The target is a bacterial ATPase.

Target sequence: MKAEVSVVGKEIIGIKTFDAPRELVWDAWTDPKHVAIWWGPNGFTNTIHEMSVKPGGIWRFIMHGPDGVDYPNRIEFIEVVKPEKLVYDHGDDSNPKQFHVTVLFEEEGSKTKLTMRSRFPSEEDVKNVADFALDGLRETLGRLENFLGKK

Starting minibinder sequence: MTPKELFEEVRELRKKVPDSFALNVLGQGLGSAIRKLNQGDESEETKEKFRKAIKFLEKLIEKQKQ

In silico complex, binder last:
């Protein structure tokens, strides 16, 4: 139910089981019309400039914060194994490889266990952001749950 | 200080730091606290979140001087 979020070494890890089959959770993550709705902590909205979900493909988007601040983002996909695995580098245009993400979509009966591992360059980098990143990740996965629960 | 005053300090300090992923993560992590502030929340929890953001930004500003 509630997302489990933690710091392990250089990684921030989120684990959540969704009451939906993998194909729907995958689609929510990879269709720009869907991901734009749920992506980000509570209060964020999104503008997607491009999204090509394939190895070497780019997802370039702006997260619009509830404080009125825009956060440009750039994701470069490395692995795309539908419907079970995404691997990508996440950053922005100035620093495109700020952290490395693996998302696993595991089938559990009719449900999906999602594991998101975000690897940073050092433990210090994780420590510096952990107080904010864990809350953000928990909220983001909750928004995905809410999106999947709507028909 | 009120949560609103603490948040205004966060915004002022943010102007002194160039864009970076650390600031992207900070902004994302403050989303819930900002929503609570906008709803009139005066809790110590909300204040503490902004105080942590202030300390984080002050640390980044000091690193730029080195």
């Amino acid at each position: 139910m509630k997302a489990e979020v933690s710091v392990v070494g250089k990684e921030i890890i989120g684990i959540k089981t969704f009451d939906a089959p993998r194909e729907l959770v995958w689609d929510a993550w990879t269709d720009p019309k869907h991901v734009a709705i749920w992506w980000g902590p509570n209060g964020f909205t999104n503008t997607i400039h491009e999204m090509s979900v394939k190895p070497g493909g780019i997802w370039r988007f702006i997260m619009h914060g509830p404080d009125g601040v825009d956060y440009p983002n750039r994701i470069e996909f490395i692995e795309v194994v539908k419907p079970e695995k995404l691997v990508y580098d996440h950053g922005d245009d100035s620093n495109p490889k700020q952290f490395h993400v693996t998302v696993l979509f595991e089938e559990e009966g009719s449900k999906t266990k999602l594991t998101m591992r975000s690897r940073f360059p050092s433990e210090e980098d994780v420590k510096n952001v952990a107080d904010f990143a864990l809350d953000g990740l928990r909220e983001t996965l909750g928004r995905l749950e809410n999106f999947l629960g709507k028909k | 200080m009120t949560p609103k005053e603490l948040f205004e300090e966060v915004r002022e300090l943010r102007k002194k730091v160039p864009d970076s992923f650390a600031l992207n993560v900070l902004g994302q992590g403050l989303g819930s606290a900002i929503r609570k502030l906008n709803q009139g929340d005066e809790s110590e929890e909300t204040k503490e979140k902004f105080r942590k953001a202030i300390k984080f930004l002050e640390k980044l500003i000091e690193k730029q001087k080195q």

All structures and binding changes described here are computational predictions, not experimental observations.

## Variant 1: S20T/N24R

Both mutations fell in binder helix 2, where Ser20 had no consistent contact with the target and Asn24 lay against target Tyr71. The pair was predicted to be strongly beneficial and was carried forward.

Binder Arg24 kept the contact with target Tyr71, hydrogen-bonded to Asn73 and Gln98, and formed a salt bridge with Asp92, to which binder Thr20 also hydrogen-bonded. Elsewhere, binder Arg14 gained a salt bridge with target Asp67. Arginine's reach and charge probably suited this polar patch, although neither mutation was tested alone.

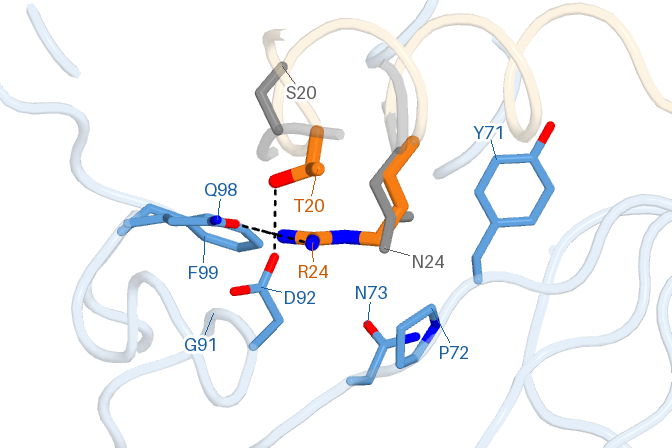
S20T/N24R, with old side chains in gray, new ones in orange, and target residues including Tyr71, Asn73, Asp92 and Gln98 in blue. Only one of the repeated predictions is pictured each time, with dashes for its possible hydrogen bonds; the text follows the consensus of the predictions, so the two can differ.

## Variant 2: R35L

Arg35, farther along binder helix 2, rested against the target loop residues Asn42, Gly43 and Pro66. Leucine here was predicted to be beneficial, and the variant became the best design so far.

Leu35 touched the same residues, and binder Phe56 gained contact with target Val129. The arginine had formed no salt bridge with the target, so a less flexible, nonpolar side chain may have covered this surface at lower cost.

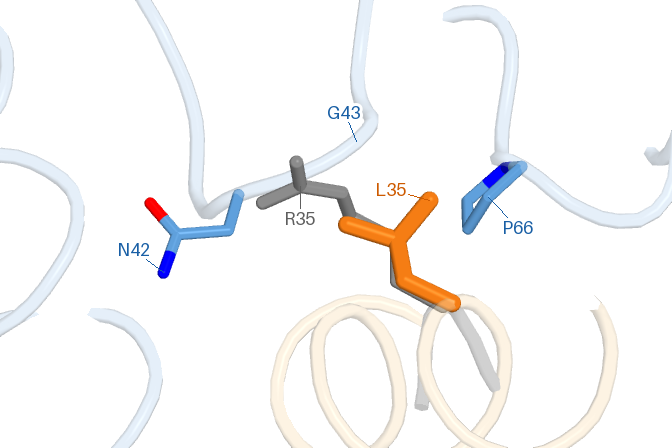
R35L beside target Asn42, Gly43 and Pro66.

## Variant 3: K52H

In binder helix 3, Lys52 only grazed target Phe132. Its replacement by histidine was predicted to be neutral and was not kept.

His52 lay against target Asp131 and Phe132 and hydrogen-bonded to the aspartate. An exposed hydrogen bond competes with water, which may explain why the added contacts brought no predicted gain.

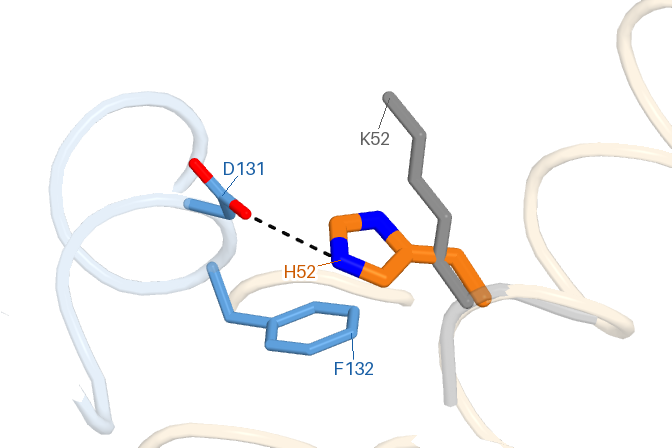
K52H near target Asp131 and Phe132.

## Variant 4: F56L

Phe56, also in binder helix 3, contacted Asn128, Val129 and Phe132 on a target helix. The change to leucine was predicted to be neutral, so phenylalanine stayed.

Leu56 lost target Val129 but retained Asn128 and Phe132, while binder Lys59 gained a hydrogen bond to target Asn128. An aromatic ring therefore seemed dispensable at this position.

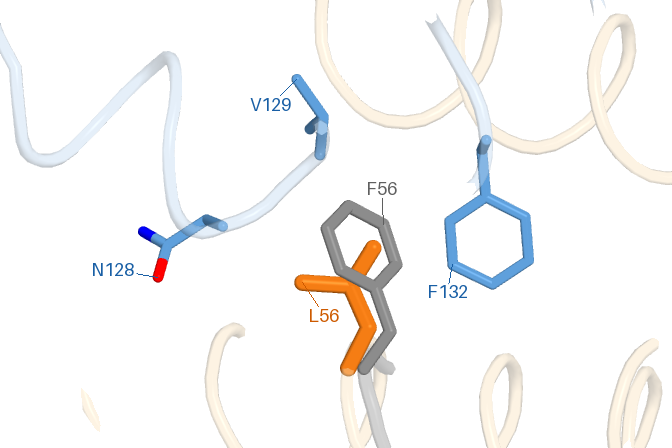
F56L with target Asn128, Val129 and Phe132.

## Variant 5: R24M/V25T

Binder Arg24 touched target Tyr71 and bonded to Asn73, Gln98 and Asp92, while binder Val25 sat against target Val129, Phe132 and Ala133. Mutating both was predicted to be deleterious, and the best design so far was unchanged.

Met24 kept only the Tyr71 contact, and Thr25 no longer reached Phe132. The cost could have come from losing the polar network, from placing a hydroxyl on a hydrophobic surface, or from both.

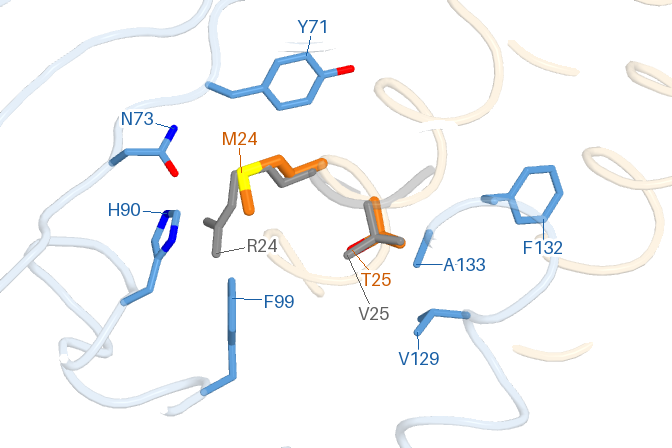
R24M/V25T among target residues including Tyr71, Asn73, Val129, Phe132 and Ala133.

## Variant 6: R24P

This variant changed only binder Arg24, the partner of target Tyr71, Asn73, Asp92 and Gln98. Proline was predicted to be strongly deleterious and was discarded.

Pro24 touched Tyr71 but made none of the polar bonds. Binder Thr20 also lost its hydrogen bond to target Asp92, and binder Phe21 lost target Phe99. Proline has no backbone NH to donate, so it probably disturbed helix 2 in addition to removing the arginine's interactions.

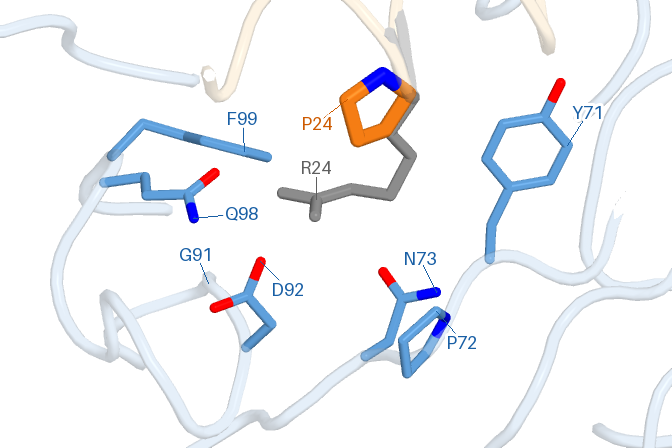
R24P facing target residues including Tyr71, Asn73, Asp92, Gln98 and Phe99.

## Variant 7: R14Y

From binder helix 1, Arg14 formed a salt bridge with Asp67 in a target loop. Tyrosine in its place was predicted to be strongly deleterious, and arginine was retained.

Tyr14 hydrogen-bonded to target Tyr71 instead. This uncharged bond was apparently a poor substitute for pairing a positive charge with the acidic loop residue.

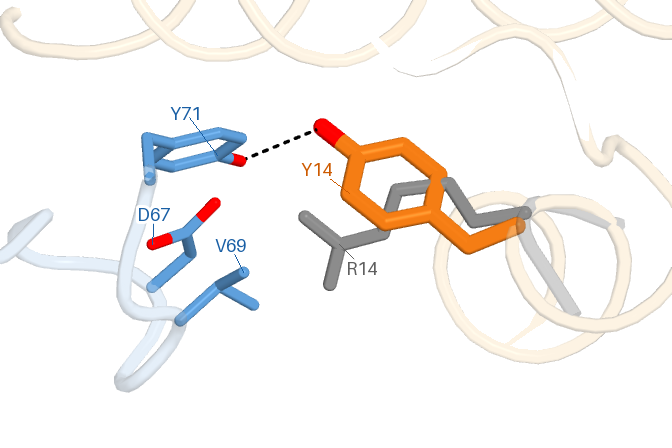
R14Y near target Asp67, Val69 and Tyr71.

## Variant 8: L35I

Binder Leu35 covered target Asn42, Gly43 and Pro66. Exchanging it for its isomer isoleucine was predicted to be neutral, and leucine remained.

Ile35 kept Asn42 and Gly43 but lost Pro66. A similar size and nonpolar character seemed to matter more than the exact branching.

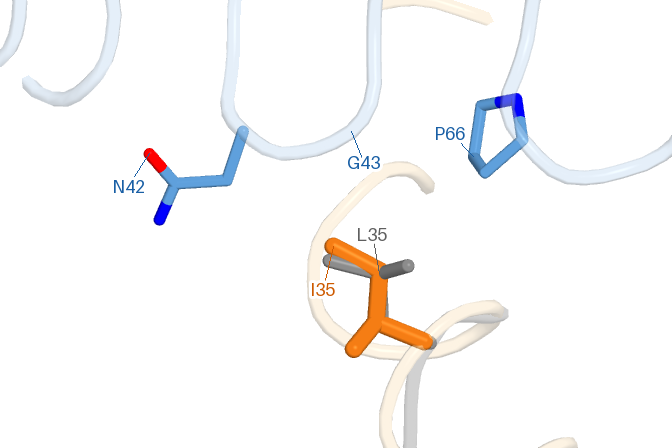
L35I beside target Asn42, Gly43 and Pro66.

## Variant 9: F21P

Near the start of binder helix 2, Phe21 nestled among target Gln98, Phe99, Phe120 and Val129. The mutation to proline was predicted to be deleterious and was not adopted.

Pro21 reached only Gln98, and binder Thr20 lost its hydrogen bond to target Asp92. Vacating this largely hydrophobic site was the likely cost, which a new hydrogen bond from binder Arg24 to the backbone of target Pro72 did not offset.

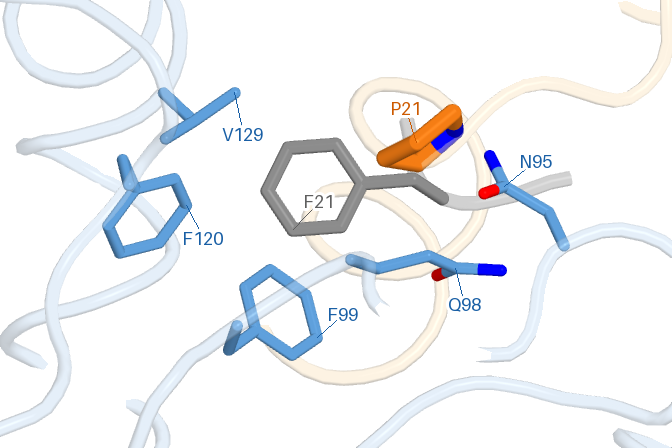
F21P with target Asn95, Gln98, Phe99, Phe120 and Val129.

## Variant 10: S32L/F56I

Ser32 in binder helix 2 hydrogen-bonded to target Asn42 and Glu139, and binder Phe56 touched target Asn128, Val129 and Phe132. Together, the mutations were predicted to be deleterious, and neither was kept.

Leu32 could not form those hydrogen bonds and merely brushed the serine's partners, while Ile56 retained only Phe132. Since position 56 had tolerated leucine, suspicion fell on the loss of serine. However, isoleucine differs in shape and is less favorable in helices, so it may have contributed.

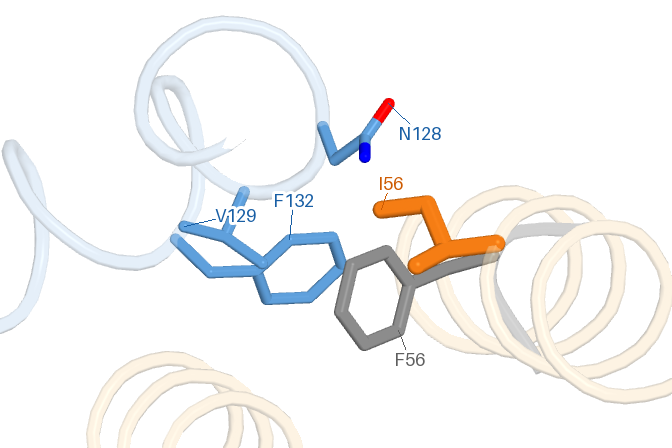
The F56I mutation of this pair, with target Asn128, Val129 and Phe132.

## Variant 11: L26F/L35Y

Two leucines in binder helix 2 became aromatic: Leu26, which touched target Phe132, and Leu35, which touched target Asn42, Gly43 and Pro66. The variant was predicted to be strongly deleterious and was set aside.

Phe26 still met Phe132, but Tyr35 kept only Gly43. Binder Thr20, Phe21 and Val25 also lost their interactions with target Asp92, Val129 and Phe132, respectively. Such scattered losses suggested that added bulk had shifted the helix, though either ring could have been responsible.

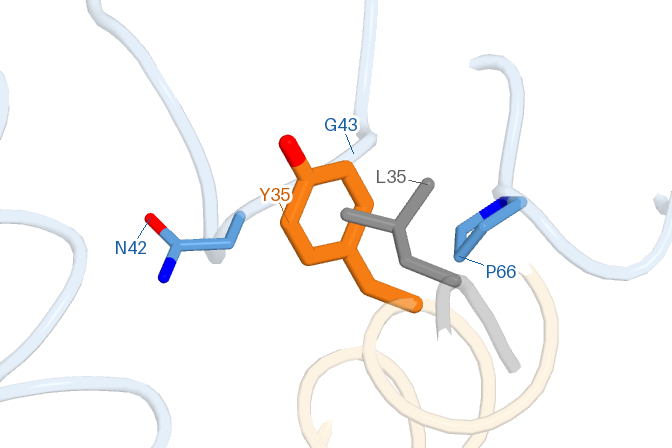
The L35Y mutation of this pair, with target Asn42, Gly43 and Pro66.

## Variant 12: T20K/F56L

In the best design so far, binder Thr20 hydrogen-bonded to target Asp92 and Gln98, and binder Phe56 lay against target Asn128, Val129 and Phe132. This combination was predicted to be neutral and was not carried forward.

Lys20 made only glancing contact with target Asp92 and Ser94. Binder Leu56 and Phe21 both lost target Val129, and binder Arg24 lost its bond to target Asn73. Because F56L alone had also been neutral, the threonine's hydrogen bonds appeared not to be essential.

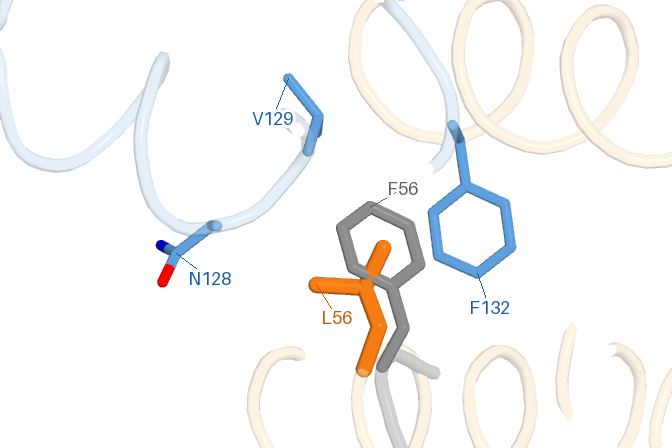
The F56L mutation of this pair, with target Asn128, Val129 and Phe132.

## Variant 13: P18L/G31A

Pro18, in the binder loop before helix 2, had no lasting target contact, and Gly31 within that helix only skimmed target Asn42, Phe44 and Pro66. The two mutations were predicted to be beneficial, giving a new best design so far.

Binder Ala31 settled against target Pro41 and Phe44, while binder Leu18 still made no stable contact. Alanine's methyl group plausibly filled a small gap and steadied the helix, but an indirect contribution from the loop mutation could not be excluded.

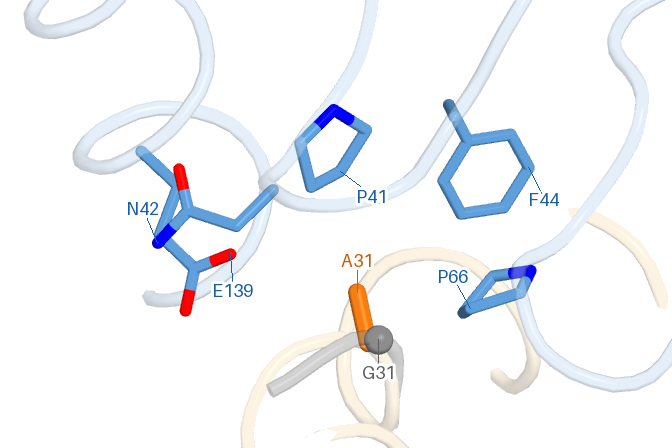
The G31A mutation of this pair, with target Pro41, Asn42, Phe44, Pro66 and Glu139.

## Variant 14: A31V

Binder Ala31, now against target Pro41 and Phe44, was enlarged to valine. This was predicted to be strongly deleterious, and alanine stayed.

The variant could not be placed reliably on the target, so its contacts were unknown. Most likely, the space that accepted a methyl group was too tight for a branched side chain.

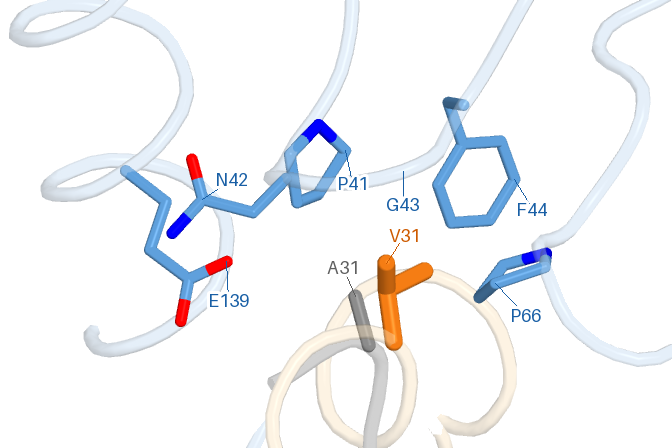
A31V laid onto the earlier design's pose, with target Pro41, Asn42, Gly43, Phe44, Pro66 and Glu139.

## Variant 15: L26V/N38Q

In binder helix 2, Leu26 contacted target Phe132, and Asn38 just reached target Pro66. Changing both was predicted to be neutral, leaving the best design so far in place.

Val26 kept the Phe132 contact, and Gln38 hydrogen-bonded to the backbone of Pro66. Binder Arg14 gained a hydrogen bond to target Tyr71, while binder Phe56 lost target Val129. These changes may have been minor or may have offset one another.

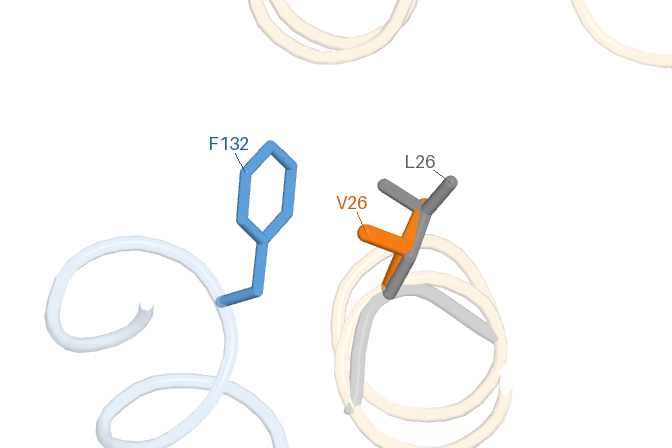
The L26V mutation of this pair, beside target Phe132.

## Variant 16: L26V

Here binder Leu26, which lay against target Phe132, was shortened to valine on its own. The single mutation was also predicted to be neutral and was not kept.

Val26 still touched Phe132, and the same changes appeared at binder Arg14 and Phe56, so they did not require N38Q. The comparison suggested that the glutamine's hydrogen bond had added little, and that either aliphatic residue served at position 26.

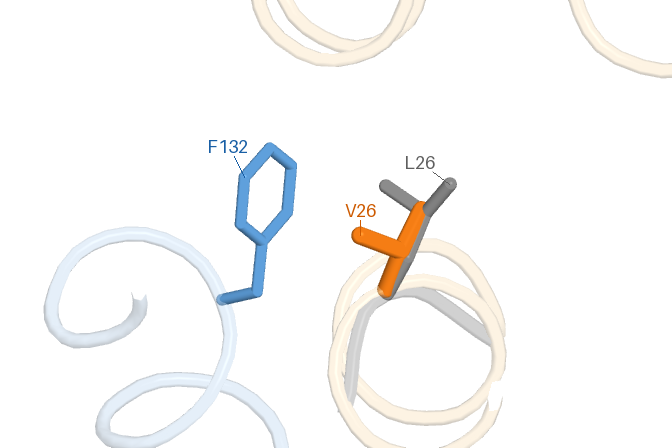
L26V alone, beside target Phe132.

## What the predictions favor

The best design overall was variant 13, which carried P18L/S20T/N24R/G31A/R35L. Relative to the starting design, this set was predicted to be strongly beneficial, and its interface was modelled with confidence.

Final sequence: MTPKELFEEVRELRKKVLDTFALRVLGQGLASAILKLNQGDESEETKEKFRKAIKFLEKLIEKQKQ

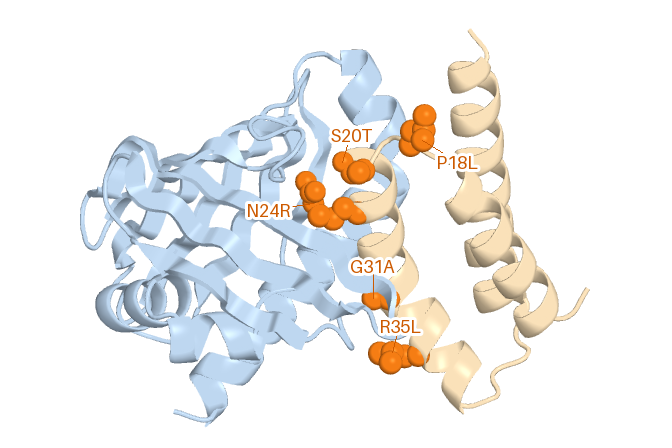
The whole final complex, with the target in pale blue, the binder in pale orange, and side chains that differ from the start as orange spheres.

The predictions favor an interface carried mainly by binder helix 2, with positive charges facing the target's acidic loop residues. Arginine suits binder position 24, where it engages target Asp92, Asn73 and Gln98, and position 14 in helix 1, where it pairs with target Asp67.

Hydrophobic contacts complement these charges. The models favor a large residue such as phenylalanine at binder position 21, against target Phe99 and Phe120, and they surround target Phe132 with binder Val25, Leu26, Leu30, Ala53 and Phe56. Near the target loop from Pro41 to Phe44, the binder fares best with alanine at 31, a medium aliphatic residue at 35 and probably a small hydrogen-bonding residue such as serine at 32.

Binder positions 20, 26, 38, 52 and 56 allow some variation, and extra hydrogen bonds from 38 or 52 bring no predicted gain. The predictions argue against proline at 21 or 24, giving up either arginine's salt bridge, valine at 31, and aromatic residues at 26 and 35 together.